Side-chain substitutions in a minibinder against a Nocardiaceae DUF222 domain-containing protein

Target, a DUF222 domain-containing protein from Nocardiaceae (possibly one domain of it): MAAPVVSLDALITAAREENRHAARKIAACYDFHLACIAQDAKHRQYSRYGRTEMALALSCSATVAEAYVSVGVALHTRLPLLKTAFEAGDIDLPRVTHSPTEP

Starting minibinder, 78 residues: EEYEKEKEEIKEEGKRIAEQFKEFIKENPDKAPEMEAELEVFEAYFKEVFETLAKGASPAQMLAHRILFRLFAQLLER

Modelled complex:
């Protein structure tokens, strides 16, 4: 039985777009982290609430938000080939152990 | 005890990914130069992970290590 070519293409495209948005989410975490660092350096304040704000925006725990920042830092500073593949949508962002989509 | 279990799991995962890289290189000589460069990057990152674990990694650092290793594993599946 032959699968419809159009529906397979649509499924593949949707999966890649989801992956690209996950990459943009990680990049946004990285950018926000850099903004917090710059603010701290300028005002000699600690942006400890930046993780809380990030966690609320992402509907996740502070631990997950911090992990996403660490992933973003690694991708943007040390792992350029992995970053390129991730941003292209070739790689999905692994679900965390306590994702909202699980019971 | 739970930290030590998770630490060992992360170390084993890193070793497995390194072996997958080496195996892929052997099986795909036309891609070997690119993948050898990626293996060097991964091994440098794994060394940093190992050093962090030795000092006592936070739960967020442990999660980040797991995420990054799984991203690397997917890179090899292509």
């Amino acid at each position: 039985m032959a699968a419809p070519v159009v529906s397979l293409d649509a499924l593949i495209t949707a999966a890649r777009e989801e992956n690209r948005h996950a990459a943009r989410k990680i990049a946004a975490c990285y950018d926000f982290h850099l903004a917090c660092i710059a603010q701290d350096a300028k005002h000699r304040q600690y942006s400890r609430y930046g993780r809380t704000e990030m966690a609320l925006a992402l509907s996740c725990s502070a631990t997950v938000a911090e992990a996403y920042v660490s992933v973003g830092v690694a991708l943007h500073t040390r792992l350029p080939l992995l970053k390129t593949a991730f941003e292209a949508g070739d790689i999905d962002l692994p679900r965390v152990t306590h994702s909202p989509t699980e019971p | 005890e739970e930290y030590e279990k998770e630490k060992e799991e992360i170390k084993e995962e890193g070793k497995r990914i390194a072996e997958q890289f080496k195996e892929f290189i052997k099986e795909n000589p036309d891609k070997a130069p690119e993948m050898e460069a990626e293996l060097e990057v991964f091994e440098a990152y794994f060394k940093e992970v190992f050093e962090t674990l030795a000092k006592g990694a936070s739960p967020a650092q442990m999660l980040a290590h797991r995420i990054l290793f799984r991203l690397f594993a997917q890179l090899l599946e292509r």

The site is a largely hydrophobic surface of helices and loops, including target Val71, Leu79, Leu81, Leu82, Phe86, Ile91 and Pro94, along with charged residues such as target Arg78 and Asp92. The binder's third helix lies along this surface, while its second helix reaches target Arg78 and Leu81. All structures here are computed, and each outcome reflects a prediction rather than a measured affinity.

Each step makes a substitution in the binder and compares the variant with the baseline, the best design so far.

Step 1. Problem: Binder Phe50, in the second helix, makes no consistent contact with the target. What happens to predicted binding in the Phe50→Lys variant? Solution: It likely stays put, and the starting design remains the baseline. Lysine finds no lasting partner on the target either, which may be why exchanging an aromatic ring for a positive charge matters so little.

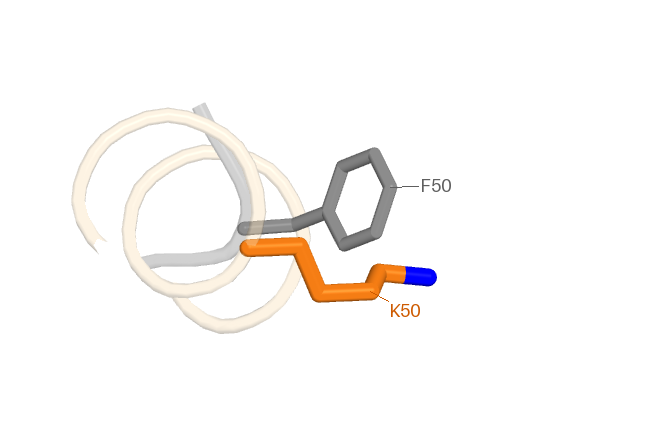
Binder Phe50→Lys, with the old side chain in gray and the new one in orange; target residues, blue in the close-ups, are too distant to appear here. Dashes in these pictures mark polar contacts in a single prediction; the text goes by what most predictions agree on, which may be fewer bonds.

Step 2. Problem: Binder Pro59, in the third helix, only grazes target Thr63. Does binding survive Pro59→Tyr intact? Solution: Yes, it is predicted to be intact but no stronger, so proline stays. Tyrosine also just brushes Thr63, suggesting that its larger ring finds little extra surface to cover.

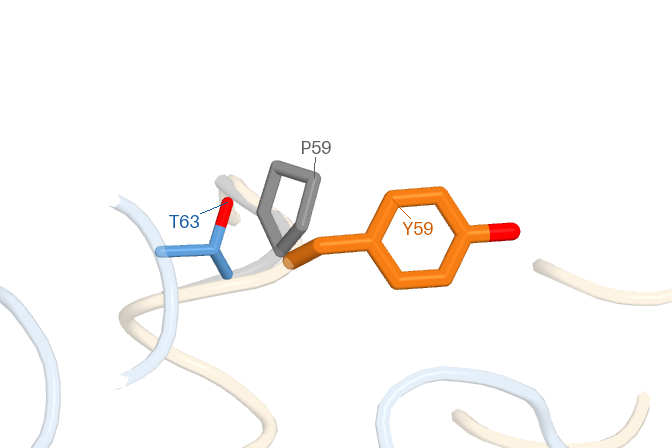
Binder Pro59→Tyr beside target Thr63.

Step 3. Problem: Binder Glu38, in the second helix, rests against target Leu81. Is binding better after Glu38→Phe, or not? Solution: Better, yes, according to the prediction, and Phe38 enters the baseline. The ring lies against the same leucine, and binder Tyr45 gains a contact with target Leu79. A flat ring probably makes a better neighbour for a nonpolar leucine than a carboxylate does, since the charged group prefers to stay in water.

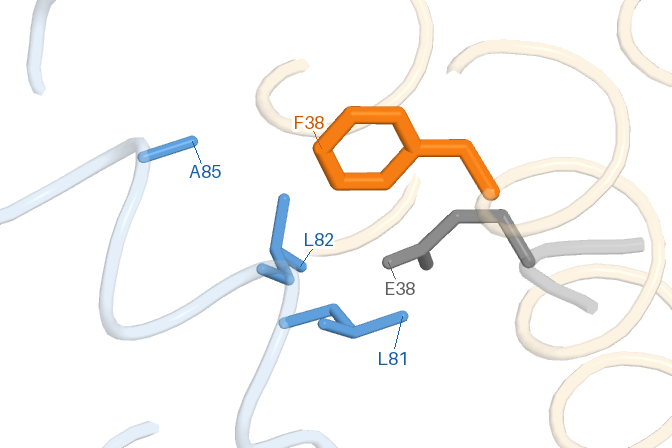
Binder Glu38→Phe with target Leu81, Leu82 and Ala85.

Step 4. Problem: Binder Leu68, in the third helix, sits against target Val71 and Leu75. What happens to binding in the Leu68→Phe variant? Solution: It is predicted to go down sharply, so leucine is kept. Phenylalanine touches both old partners and adds target Ala74, Leu79 and Leu82. The likely trouble is crowding: a broad, rigid ring can reach more residues while keeping the helix from settling comfortably against them.

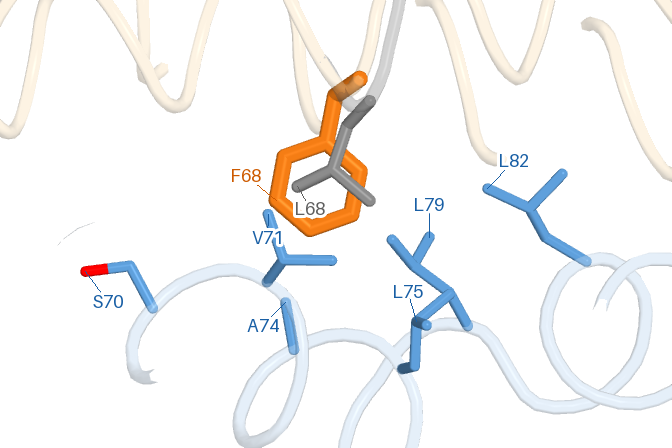
Binder Leu68→Phe among target Ser70, Val71, Ala74, Leu75, Leu79 and Leu82.

Step 5. Problem: Binder Leu71, one turn farther along the third helix, nestles against target Leu82, Phe86 and Ile91. Does binding survive Leu71→Tyr intact? Solution: No, modelled binding weakens greatly, and the baseline stands. Tyrosine keeps those contacts and extends to target Val71, Leu75, Leu93 and Pro94. Its ring and hydroxyl probably need more room than this pocket offers, so the added contacts may reflect a strained fit.

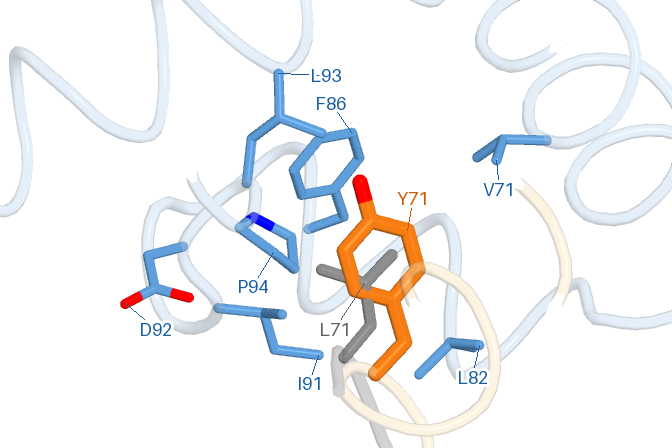
Binder Leu71→Tyr among target Val71, Leu82, Phe86, Ile91, Leu93 and Pro94.

Step 6. Problem: Binder Val41, in the second helix, touches target Leu79. Is binding better after Val41→Glu, or not? Solution: Better, yes, as computed, and Glu41 is carried forward with Phe38. Glutamate lies against target Leu79 and Leu81 and forms hydrogen bonds to the backbone of target Leu81 and Leu82. These residues sit near the start of a helix, where exposed backbone NH groups tend to attract negative charge. That electrostatic match may explain the gain, though this step cannot separate it from the particular hydrogen bonds.

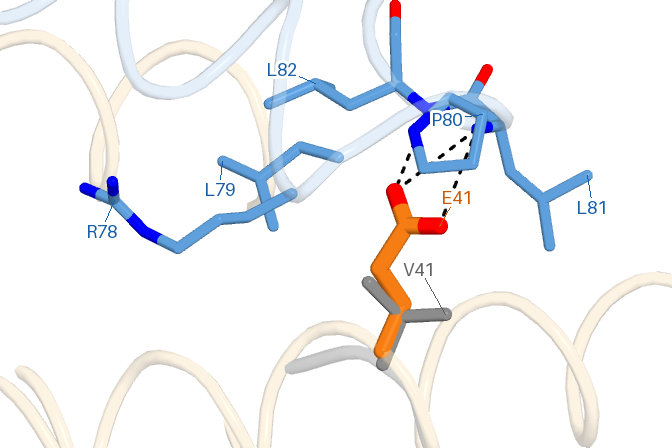
Binder Val41→Glu beside the target stretch from Arg78 to Leu82.

Step 7. Problem: Binder Glu48, in the second helix, lies against target Arg78 and forms a salt bridge with it. What happens to predicted binding in the Glu48→Trp variant? Solution: It likely stays put, and glutamate remains. Tryptophan still touches the arginine, the salt bridge is gone, and binder Ala64 picks up target Ser70. Aromatic rings can interact favorably with arginine, so one attraction may be replacing another.

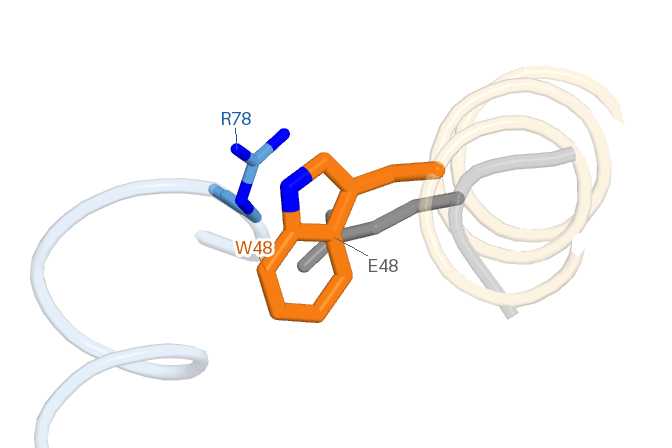
Binder Glu48→Trp next to target Arg78.

Step 8. Problem: Binder Phe72, in the third helix, covers target Leu79 and Leu82. Does binding survive Phe72→Met intact? Solution: Yes, intact in the model, with no gain to change the baseline. Methionine retains only target Leu82. Elsewhere, binder Ala64 gains target Ser70, binder Leu68 trades target Leu79 for Ala74, and binder Leu75 loses target Ile91. A flexible hydrophobic side chain seems adequate here, with the small rearrangements roughly cancelling.

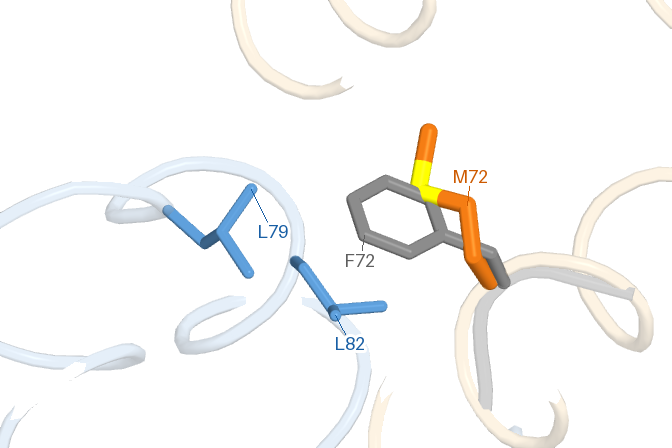
Binder Phe72→Met with target Leu79 and Leu82.

Step 9. Problem: In the current baseline, binder Leu71 contacts target Leu82, Phe86, Ile91 and Pro94. Is binding better after Leu71→Glu, or not? Solution: Not better; the prediction is essentially unchanged, and leucine stays. Glutamate meets the same partners, while binder Leu75 loses its contacts with target Leu82 and Ile91. A charge in such nonpolar surroundings is usually costly, and the contacts do not explain the tolerance. Set beside tyrosine, the result suggests that bulk matters more here than polarity.

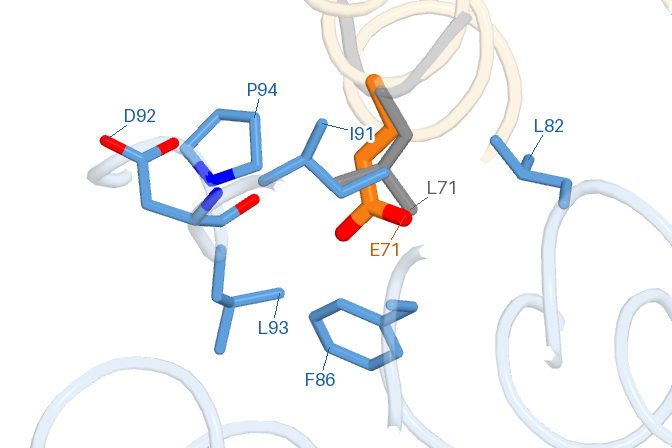
Binder Leu71→Glu among target Leu82, Phe86, Ile91 and Pro94.

Step 10. Problem: Binder Ala60, early in the third helix, touches target Glu66. What happens to binding in the Ala60→His variant? Solution: It is expected to stay put, so alanine is retained. Histidine reaches target Thr63 and Ala67 as well as Glu66, but a salt bridge between binder Arg78 and target Asp90 disappears. The gain and loss may offset each other, or both may be minor.

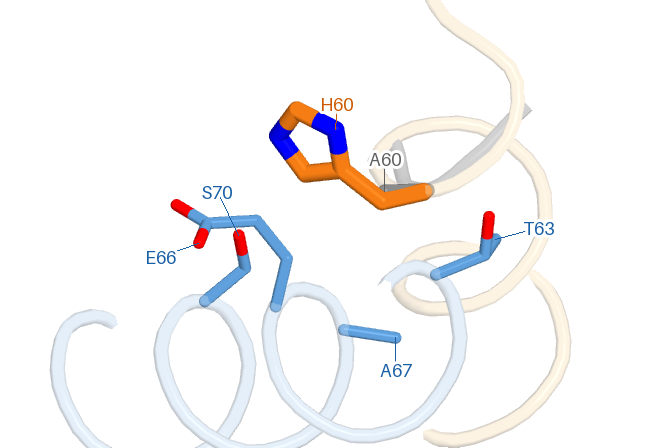
Binder Ala60→His with target Thr63, Glu66, Ala67 and Ser70.

Step 11. Problem: Binder Phe38, adopted in step 3, leans on target Leu81. Does binding survive Phe38→His intact? Solution: Yes, computed binding holds level, and phenylalanine remains in the baseline. Histidine keeps the Leu81 contact, although binder Leu68 loses target Leu79. Both side chains offer a flat ring, so that shape, or simply the absence of glutamate's charge, may count for more than strong hydrophobicity.

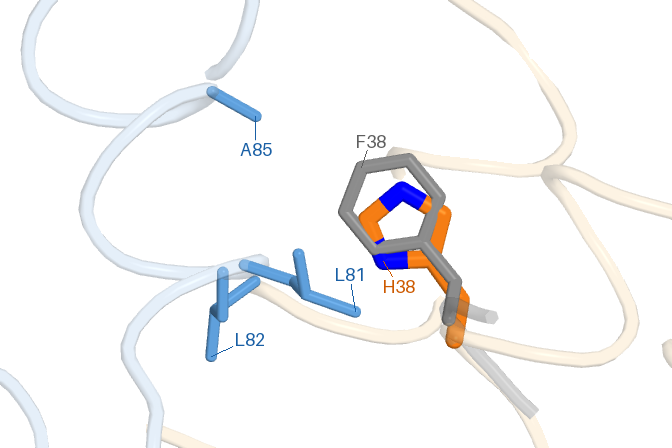
Binder Phe38→His with target Leu81, Leu82 and Ala85.

Step 12. Problem: Binder Gln74, late in the third helix, rests on target Ile91 and forms hydrogen bonds with both the backbone and side chain of target Asp92. Is binding better after Gln74→Val, or not? Solution: It is not. Predicted binding is worse, and glutamine is kept. Valine still touches Ile91, but its short, nonpolar side chain cannot make the hydrogen bonds. Losing these ties to the target loop is the likely cause, and valine's modest tendency to form helices may add to the cost.

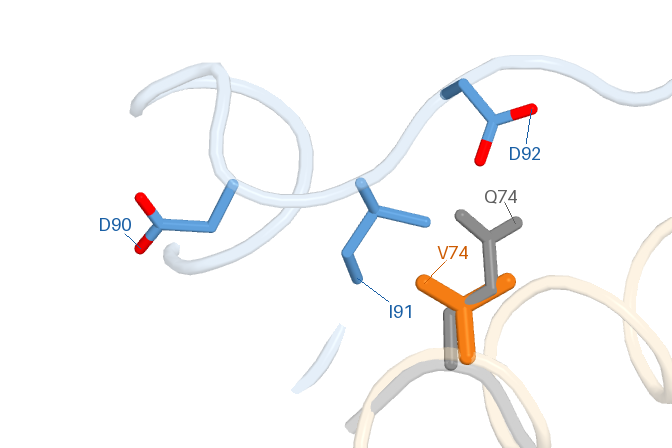
Binder Gln74→Val beside target Asp90, Ile91 and Asp92.

Step 13. Problem: Binder Leu71 still occupies the pocket lined by target Leu82, Phe86, Ile91 and Pro94. What happens to modelled binding in the Leu71→Val variant? Solution: It likely stays put, leaving the baseline as it is. Valine reaches the same residues, binder Phe38 gains target Ala85, and binder Arg78 loses its salt bridge to target Asp90. With valine and glutamate tolerated and tyrosine heavily penalized, the pocket appears mainly to impose an upper limit on size.

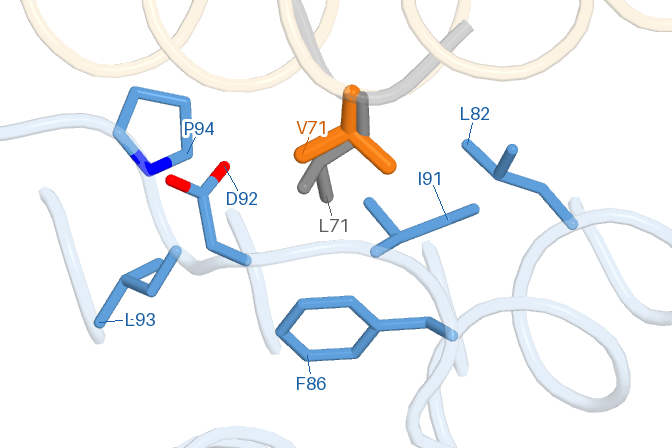
Binder Leu71→Val among target Leu82, Phe86, Ile91 and Pro94.

Step 14. Problem: Binder Ala64, in the third helix, sits against target Ala67. Does binding survive Ala64→Glu intact? Solution: Yes, it is predicted to be about the same, and alanine stays. Glutamate contacts target Ser70 and Val71 in place of Ala67. Its flexible chain may lie along the surface with the charged tip in water, exchanging one modest contact for others of similar worth.

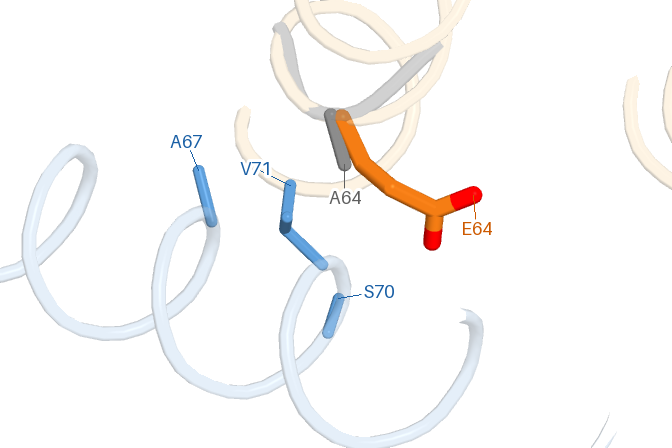
Binder Ala64→Glu with target Ala67, Ser70 and Val71.

Step 15. Problem: Binder Glu1, in the loop at the very start of the chain, has no stable contact with the target. Is binding better after Glu1→Ser, or not? Solution: Better, yes, in the prediction, and Ser1 joins Phe38 and Glu41 in the baseline. Serine makes no stable target contact either, so the contacts do not explain the improvement. An indirect effect on overall charge or on the start of the first helix is possible, but speculative.

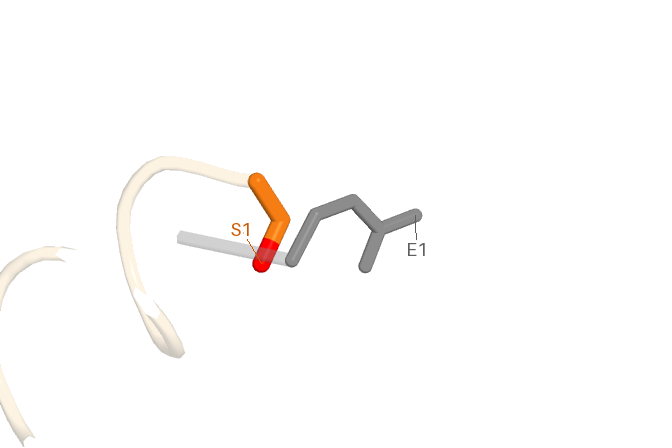
Binder Glu1→Ser, with no target residue near enough to be drawn.

Step 16. Problem: Binder Glu6, in the first helix, has no regular partner on the target. What happens to binding in the Glu6→Asn variant? Solution: It is computed to stay put, and glutamate is retained. Asparagine likewise forms no lasting contact. Removing a negative charge away from the interface therefore does not seem to help as a general rule.

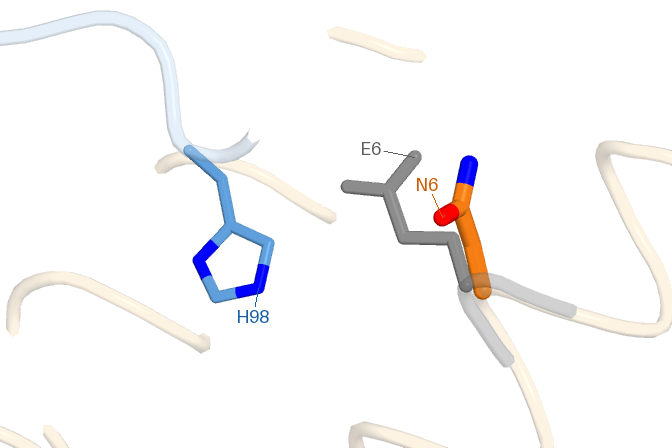
Binder Glu6→Asn with target His98.

Step 17. Problem: Binder Pro59 now lightly brushes target Thr63 and Thr101. Does binding survive Pro59→Ile intact? Solution: Yes, intact as modelled, and the baseline keeps proline. Isoleucine makes only glancing contact with Thr63. Since proline, tyrosine and isoleucine fare alike, this position probably lies too far toward the rim to contribute much.

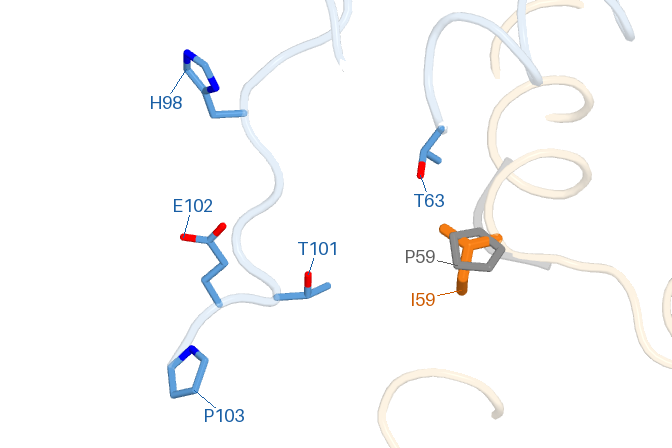
Binder Pro59→Ile with target Thr63, His98, Thr101, Glu102 and Pro103.

Step 18. Problem: Binder Leu63, in the third helix, presses against target Val64, Ala67 and Val96. Is binding better after Leu63→Ala, or not? Solution: Not better; predicted binding is unchanged, and leucine stays. Alanine loses target Val64 and only skims Ala67 and Val96. Giving up this packing has little apparent cost, which suggests that the helix is held mainly by other positions.

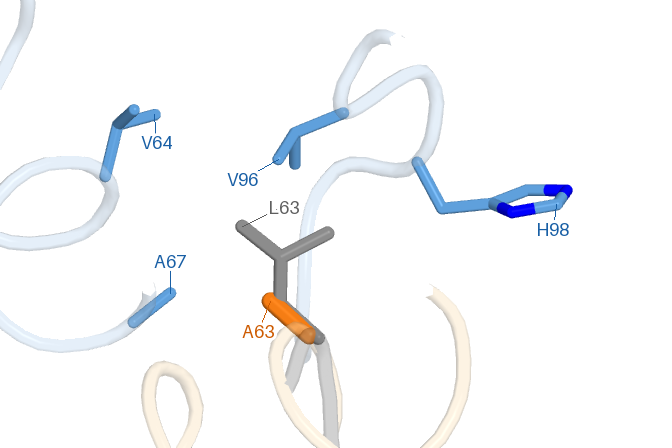
Binder Leu63→Ala with target Val64, Ala67, Val96 and His98.

Step 19. Problem: Binder Glu41 touches target Leu79 and Leu81 and forms hydrogen bonds to the backbone of target Leu81 and Leu82. What happens to predicted binding in the Glu41→Asp variant? Solution: It likely stays put, and glutamate is kept. The shorter aspartate scarcely reaches Leu79 and Leu81 and lacks the hydrogen bonds, while binder Leu68 loses target Leu79. Those bonds thus seem dispensable. Negative charge near the start of the target helix better explains why glutamate outperforms valine while aspartate matches glutamate.

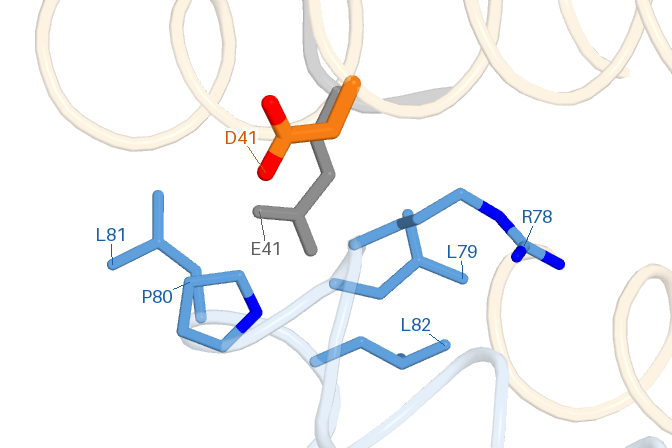
Binder Glu41→Asp beside the target stretch from Arg78 to Leu82.

The best design overall carries Glu1→Ser + Glu38→Phe + Val41→Glu. It is predicted to bind far better than the starting design, and its interface is modelled with confidence.

Final sequence: SEYEKEKEEIKEEGKRIAEQFKEFIKENPDKAPEMEAFLEEFEAYFKEVFETLAKGASPAQMLAHRILFRLFAQLLER

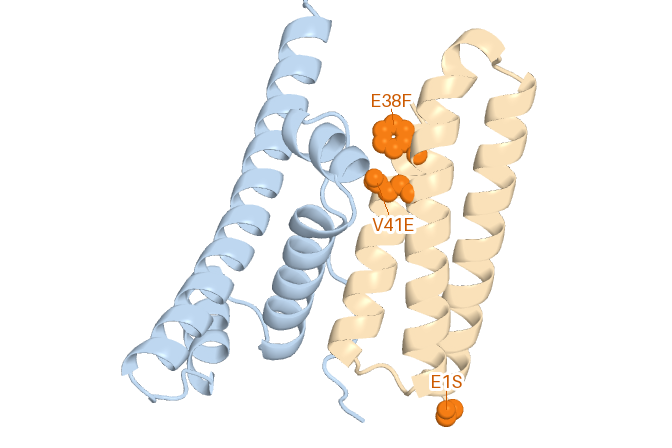
The whole final complex, with the target in pale blue, the binder in pale orange and the side chains that differ from the start as orange spheres.

Against this target, the predictions favor a third helix that lays moderately sized side chains on the central hydrophobic surface. Binder position 68 suits leucine, against target Val71, Leu75 and Leu79. Binder position 71, facing target Leu82, Phe86, Ile91 and Pro94, accepts leucine, valine or even glutamate. Binder Ile67 and Leu75 extend this nonpolar face, though neither is varied here, and binder position 72 takes phenylalanine or methionine. At binder position 74, the favored residue is glutamine, which can form hydrogen bonds with target Asp92.

On the second helix, the predictions favor a ring, phenylalanine or histidine, at binder position 38 against target Leu81, and an acidic side chain at binder position 41 near the backbone of target Leu81 and Leu82. Serine is preferred to glutamate at binder position 1 for reasons that remain unclear. Binder positions 6, 48, 50, 59, 60, 63 and 64 tolerate the substitutions tried, each on its own. The changes to avoid are bulky aromatics at binder positions 68 and 71, which add contacts yet greatly weaken predicted binding, and removal of the hydrogen-bonding side chain at binder position 74.